A minibinder against a phage virion morphogenesis protein

Our starting design was a 64-residue minibinder that laid one strand alongside a strand of its target, a phage virion morphogenesis protein or possibly one domain of it.

The target sequence: MGIAVEVYGAEKLAQMRMAIEKLSDSSLQQELLESIGAVVESQTRRRITDEKTSPAGERWEEWSPGYRKTRNGNQGLLQGNGDLLDSIQYVVERGHVRVGSPLSYSGVHQDGFSGSVQVSAHSRLVHQAFGRALKHPVWQSVGAHNRMMNIPQREFLGLSTANSEELMHVIGDFWSEVLP

The starting binder: MSSLLRQSFYLIWRRRRGDDGGDVLEFRLEAVDEEELEEVLKELEDDDDDGVEVEPLADRIFKR

Here is the predicted structure of the unmutated complex.
């Protein structure tokens, strides 16, 4: 009985030492971080293409009726021309992996935005006035003005409970292959 | 020496805004004891109140 207890303790310690040594191996660490990056990238892309929910499980706010009229059937929430989705990537660096978007405006969707944006003076081509189409379009001068912008929060970065479980399963599978 | 039997594995992640203006989740793997983990987390506190998530990995590694 005492011999079995000692063997169990020594075996567990040896397993922990081997795991620590493997984690410190830069090649294996790189492989695991690549796997983490790939899984989280896929989860993030699916959130944008399919789920349309925040990591907490809340559905993203729908388009306003006016904005919806400007879209076509191949577009969806956070999928206008596809630039955000196409930008989702992962990069492995010293001891970490980053998953997300390099686009400077991506944080606007993550956090939402409400505020005034100044619009410079410009000209536009007008095709109708007073509810009637013009025989010929005319150029109209538009003075500088402020425009209120409201961009709802549509979190696309983060791990849902299901995302976390999937990721932990992948990590467990990785280690099961490198430990005897 | 006393930490050798108390080390475990952790997955640590947080949201970060990149220097170029992008927005990412950053994941790190740490093999540390609880005291060392606290030190790692204190270092991460210097980043703008971003939440830091920690997931212990030992049960996933040794369940096989």
């Amino acid at each position: 009985m005492g011999i079995a207890v000692e063997v169990y303790g020594a075996e567990k310690l040896a397993q922990m030492r081997m795991a620590i040594e493997k984690l410190s191996d830069s090649s294996l660490q790189q492989e695991l971080l690549e796997s983490i990056g790939a899984v989280v990238e896929s989860q993030t892309r699916r959130r944008i293409t399919d789920e349309k929910t925040s990591p907490a499980g809340e559905r993203w706010e729908e388009w306003s009726p006016g904005y919806r009229k400007t879209r076509n059937g191949n577009q969806g929430l956070l999928q206008g021309n596809g630039d955000l989705l196409d930008s989702i990537q992962y990069v492995v660096e010293r001891g970490h992996v980053r998953v997300g978007s390099p686009l400077s405006y991506s944080g606007v969707h993550q956090d939402g935005f409400s505020g005034s944006v100044q619009v410079s003076a410009h000209s536009r081509l007008v095709h109708q006035a007073f509810g009637r189409a013009l025989k010929h379009p005319v150029w109209q001068s538009v003075g500088a003005h402020n425009r209120m912008m409201n961009i709802p929060q549509r979190e696309f970065l983060g791990l849902s409970t299901a995302n976390s479980e999937e990721l932990m399963h992948v990590i467990g599978d990785f280690w099961s292959e490198v430990l005897p | 020496m006393s930490s050798l039997l108390r080390q475990s594995f952790y997955l640590i992640w947080r949201r970060r805004r990149g220097d170029d203006g992008g927005d990412v989740l950053e994941f790190r793997l740490e093999a540390v004891d609880e005291e060392e983990l606290e030190e790692v987390l204190k270092e991460l506190e210097d980043d703008d109140d971003d939440g830091v998530e920690v997931e212990p990995l030992a049960d996933r590694i040794f369940k096989r």

Binder D23, L25 and F27, in the second strand, made backbone hydrogen bonds with target S101, V99 and V97. Hydrophobic side chains leaned against the target's helices, and binder R15 and R17 formed salt bridges with target D111. All structures and binding changes here were computed, not measured. Each mutant was made from the baseline, the best design up to that point.

Consider R to M at position 17 with L to M at position 25. Predicted affinity stayed about level. Binder M17, in the first strand, gave up the salt bridge to target D111, while M25 kept the leucine's contacts and added target V40. Either both mutations mattered little or they offset each other.

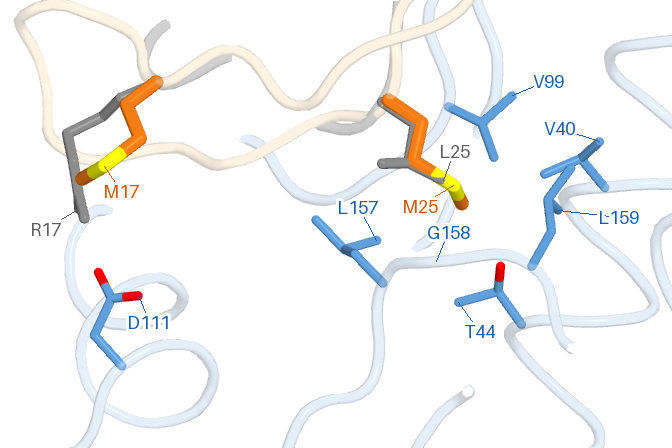
L to M at 25 and R to M at 17 near target V40, D111 and L157, with old side chains gray, new ones orange and target residues blue. The close-ups each come from a single predicted structure, whose polar contacts are dashed; the text goes by what most predictions agree on, which may be fewer bonds.

R to K at position 17 with G to P at position 21 was predicted to be inconsequential. The lysine only brushed target D111, and the proline, like the glycine, hardly met the target. Again, that salt bridge seemed dispensable.

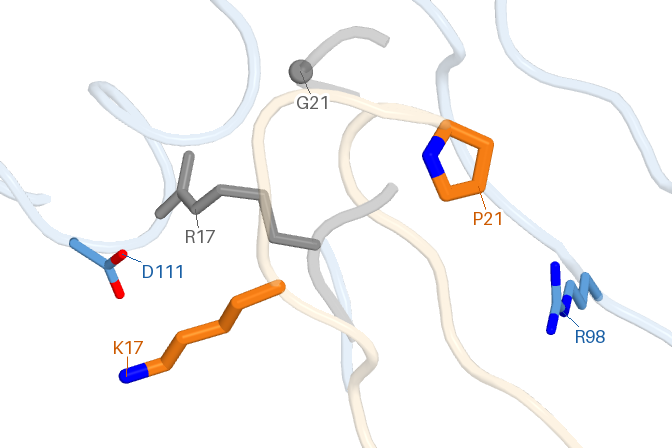
G to P at 21 and R to K at 17 with target R98 and D111, the old binder overlaid on the new pose.

For R to Q at position 15 with E to D at position 30, we expected weaker binding than the baseline's. Binder Q15 hydrogen-bonded to target Q110 but lost the salt bridge to D111, which binder D23 now approached with a like charge. Position 30 stayed peripheral, so electrostatics around target D111 seemed the likelier cause.

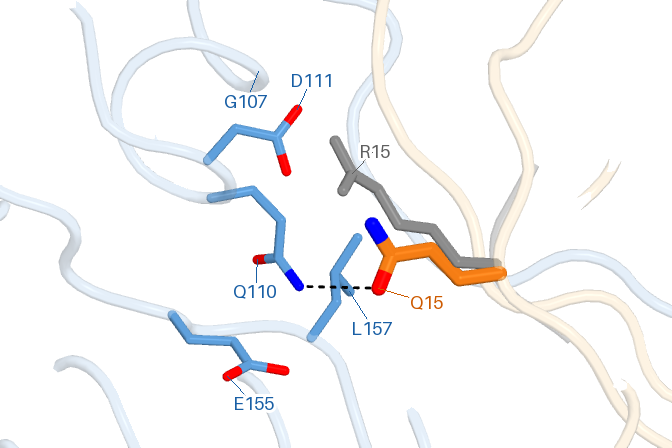
R to Q at 15 with target Q110, D111 and E155.

R to Q at position 15 with F to N at position 27 appeared to impair predicted binding severely. The binder could not be placed reliably. Its F27 had nestled among target I36, V40, V97, L159 and L167, a greasy site ill suited to a small amide. Since Q15 had previously allowed a pose, suspicion fell on N27.

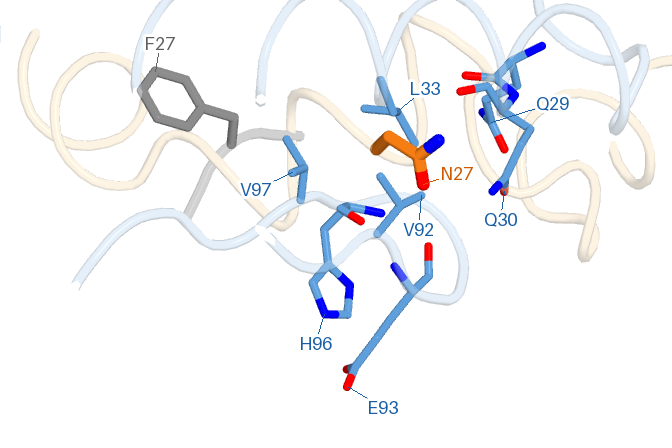
F to N at 27, overlaid on the earlier pose, with target L33, H96 and V97.

Predicted affinity following V to P at position 24 and R to P at position 60 turned out far lower, with no dependable pose. Binder V24 had rested against target R98, V99 and G100, and R60, in a loop, had paired with target E165. Proline lacks a backbone NH and could have distorted the pairing strand.

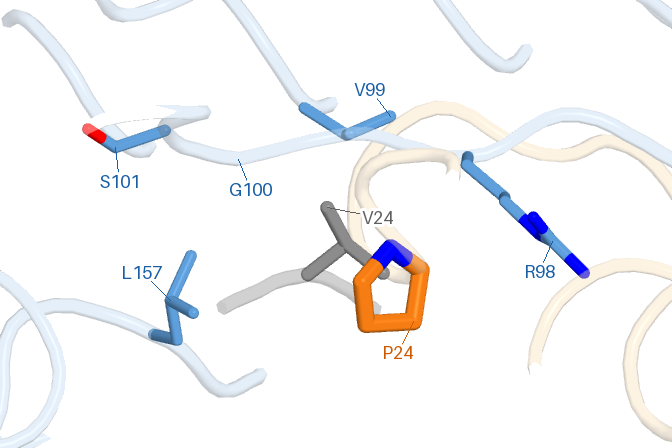
V to P at 24, overlaid on the earlier pose, with target R98, V99 and G100.

Take G to D at position 22 with R to P at position 60. Modelled affinity fell. Binder D22 met target P102, while P60 exchanged target E165 and M168 for W175, and the binder shifted. The lost salt bridge may have contributed. Still, a pose survived, pointing to P24 in the previous collapse.

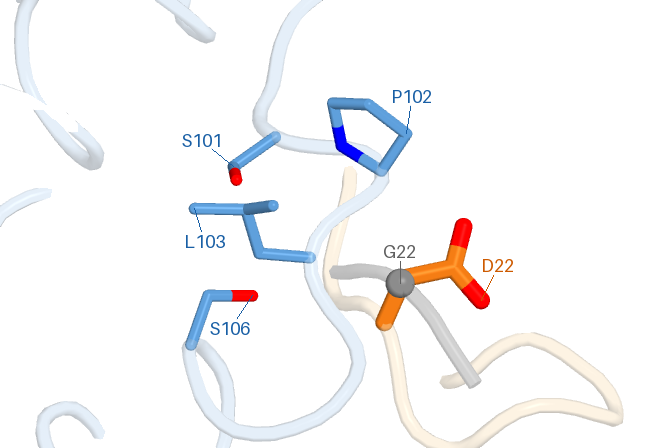
G to D at 22 with target S101, P102, L103 and S106.

The computed verdict on L to T at position 11 with E to Q at position 55 was strongly detrimental. No credible complex emerged. Binder L11, in the first strand, had covered target L167 and M168, and E55, in the third, also touched M168. Threonine may have been too short and polar for that helix face.

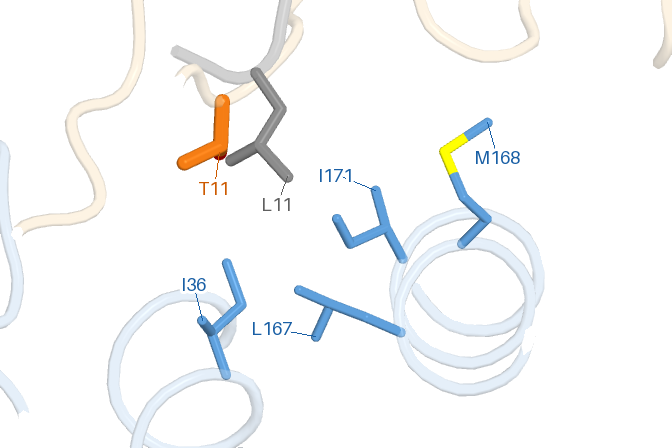
L to T at 11 with target L167, M168 and I171.

With F to H at position 27 and R to M at position 60, we expected far weaker binding, and the placement was uncertain. Methionine could not keep the salt bridge to target E165, but a pose had survived without it before. The polar histidine, facing a hydrophobic site, was the stronger suspect.

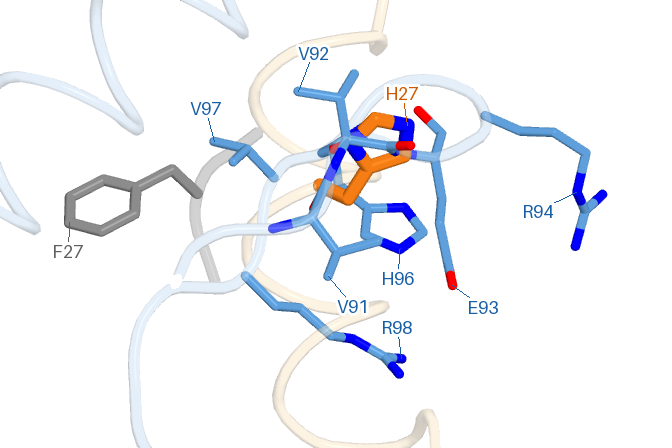
F to H at 27, overlaid on the earlier pose, with target H96, V97 and R98.

G to D at position 22 with E to R at position 26 appeared to damage predicted binding badly, leaving no trustworthy pose. Binder E26 had formed a salt bridge with target R98, which binder R16 also approached. Another positive charge there probably brought repulsion, particularly as D22 had already been compatible with a pose.

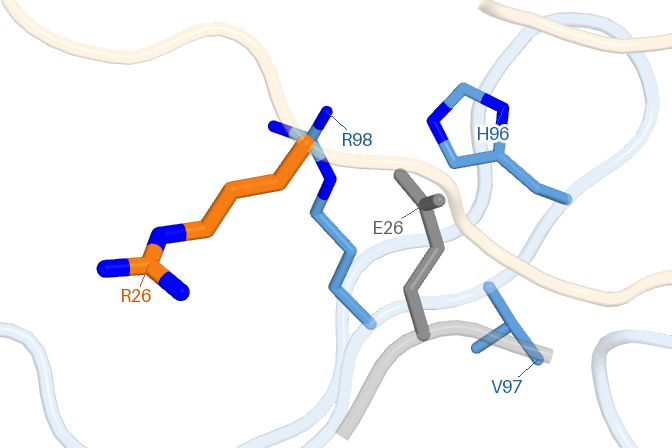
E to R at 26, overlaid on the earlier pose, with target H96, V97 and R98.

Computed affinity after L to M at position 11 and F to Q at position 27 came out far lower. Once more, a polar residue at binder position 27 coincided with an unresolved pose. Methionine preserved hydrophobic character at 11, but its own effect could not be separated.

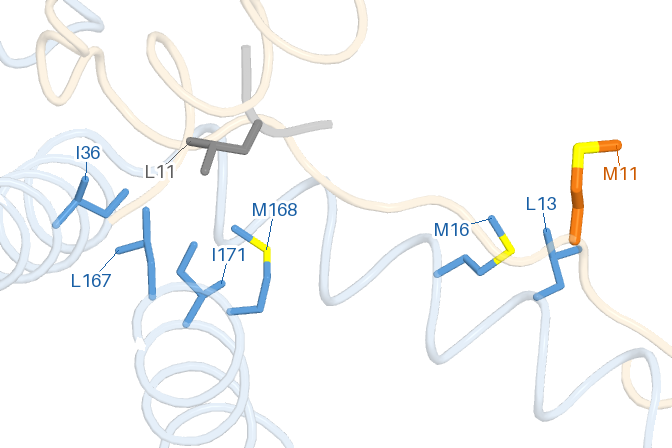
L to M at 11, overlaid on the earlier pose, with target L167, M168 and I171.

Now consider A to R at position 31 with R to E at position 64. Predicted affinity neither rose nor fell appreciably. Binder A31, in the second strand, had only grazed target I20 and L23. The arginine hydrogen-bonded to target S24, but binder F9 and L29 lost some hydrophobic contacts, perhaps cancelling any gain. Position 64 made no lasting contact either way.

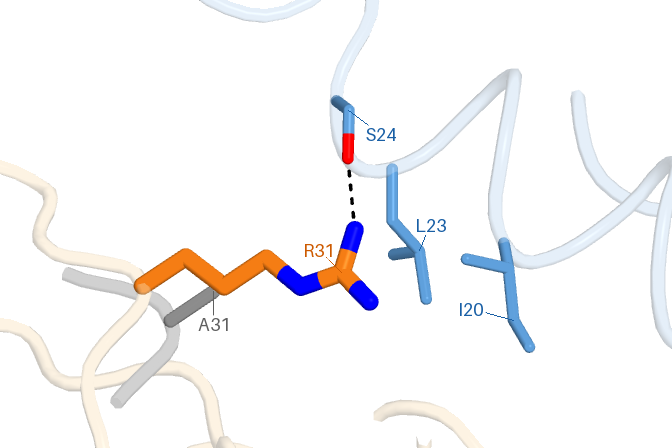
A to R at 31 with target I20, L23 and S24.

A to F at position 31 with L to I at position 41 was predicted to be beneficial. The new ring lay against target I20, L23 and S24, while binder F9 traded target A19 and I20 for Q29 and W175. Position 41, in the binder's helix, stayed off the interface, so covering that hydrophobic patch was the likelier explanation. Both mutations entered the baseline.

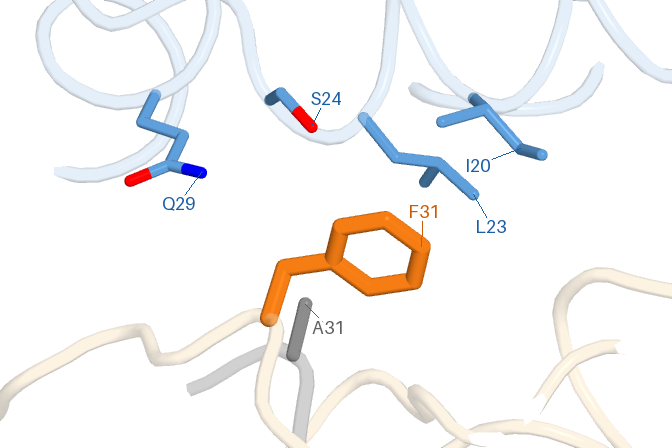
A to F at 31 with target I20, L23, S24 and Q29.

For L to P at position 5 with L to F at position 25, we expected weaker binding than the new baseline's. Binder P5 still touched target I20, and F25 kept its partners, target V99, L157 and G158. Binder L57 lost target M168, but the contacts gave no clear explanation.

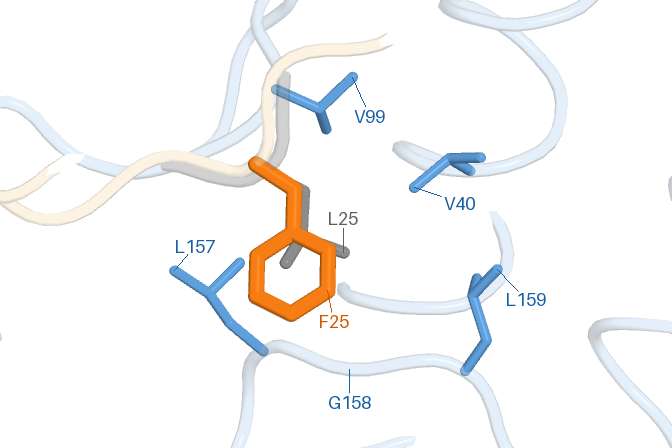
L to F at 25 with target V99, L157 and G158.

F to H at position 9 with F to Y at position 31 appeared to leave predicted binding much as it was. Binder H9 stayed against target L23 and W175 and hydrogen-bonded to the L23 backbone, possibly compensating for Y31, which only skimmed target I20 and S24.

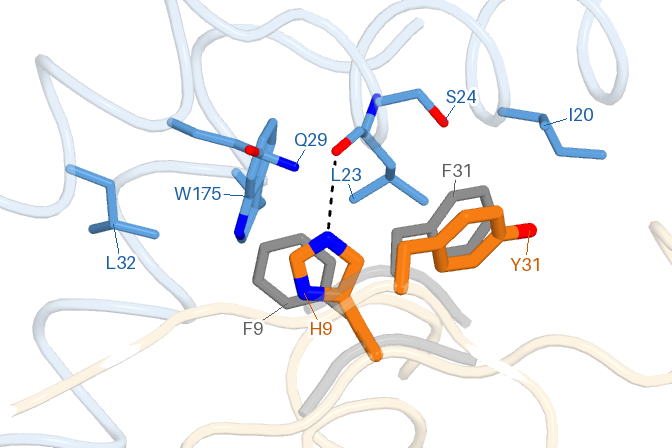
F to H at 9 and F to Y at 31 with target I20, L23, S24 and W175.

Modelled affinity following F to L at position 9 and F to V at position 27 was far lower. Binder V27 kept its backbone bond to target V97, but its side chain reached only I36. Binder L9 scarcely met target L23 and W175. Both remained hydrophobic, suggesting that size mattered at one or both positions.

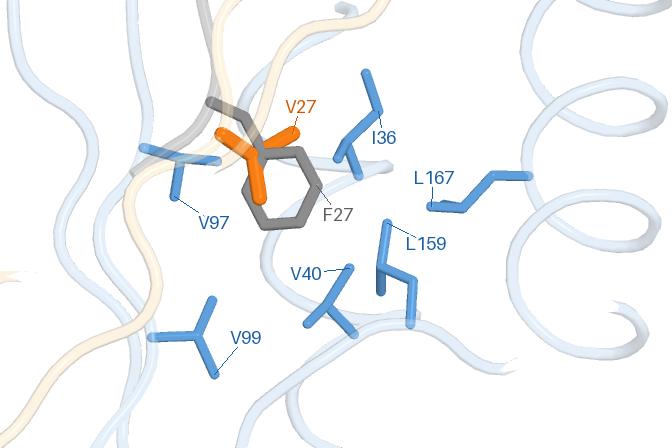
F to V at 27 with target I36, V40, V97 and L159.

Consider D to V at position 23 with E to I at position 55. Predicted affinity rose. Binder V23 kept the backbone bond to target S101 and, though it lost a hydrogen bond to S106, sat snugly against S106, Q110, F156 and L157. Binder I55 offered target M168 a nonpolar neighbor. Either replacement of an acid could have helped, and both were carried forward.

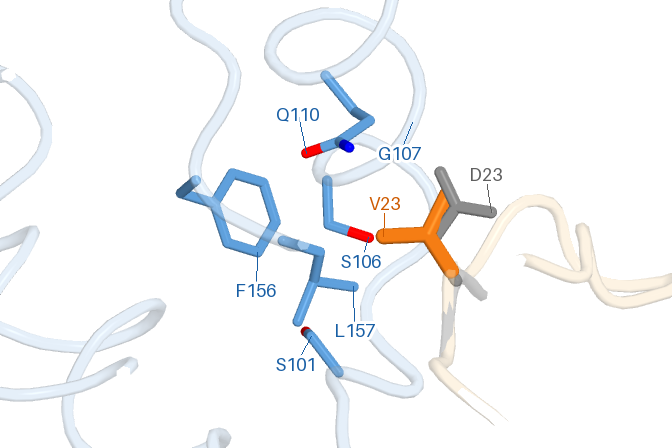
D to V at 23 with target S106, Q110, F156 and L157.

M to A at position 1 with L to F at position 29 was judged detrimental to predicted binding. Binder A1 lost target M16. Binder F29 kept target L32, L33 and I36 but lost Q29, while binder F9 parted from L32 and W175. The ring may have crowded its neighbor, though the shortened first residue could also have mattered.

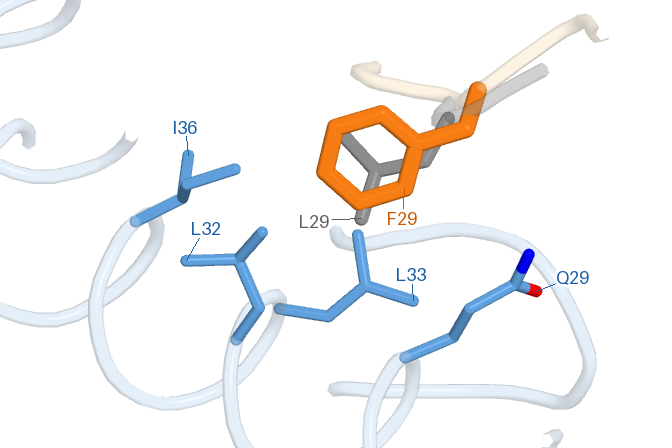
L to F at 29 with target Q29, L32, L33 and I36.

The best design overall thus carried V23, F31, I41 and I55. It was predicted to bind far better than the start, with a confidently modelled interface.

Its sequence: MSSLLRQSFYLIWRRRRGDDGGVVLEFRLEFVDEEELEEVIKELEDDDDDGVEVIPLADRIFKR

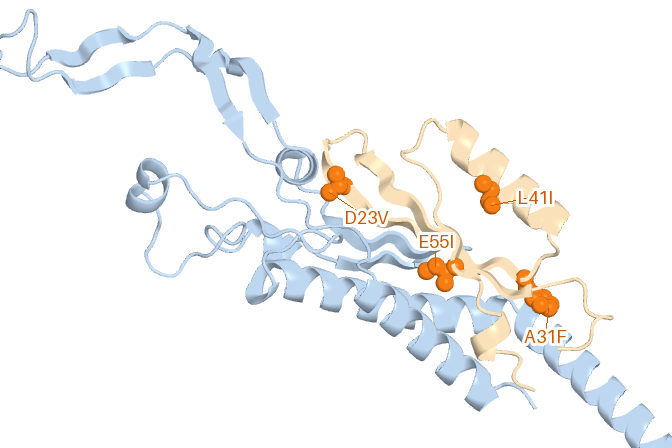
The final complex, target pale blue and binder pale orange, with side chains that differ from the start as orange spheres.

So what did this target want? With the caveat that mutations always came in pairs, the predictions favored a binder strand paired through positions 23, 25 and 27, with a large hydrophobic ring at 27 against target I36, V40, V97 and L159. They favored leucine at binder positions 11, 25 and 29, a ring at 9, phenylalanine at 31 beside target I20 and L23, and branched nonpolar residues at 23 and 55. Binder R15, E26 and R60 seemed worth keeping opposite target D111, R98 and E165, while position 17 was forgiving. The predictions argued against polar or small residues at binder position 27, threonine at 11, proline at 24 and a positive charge at 26, and more tentatively against extra bulk at 25 or 29.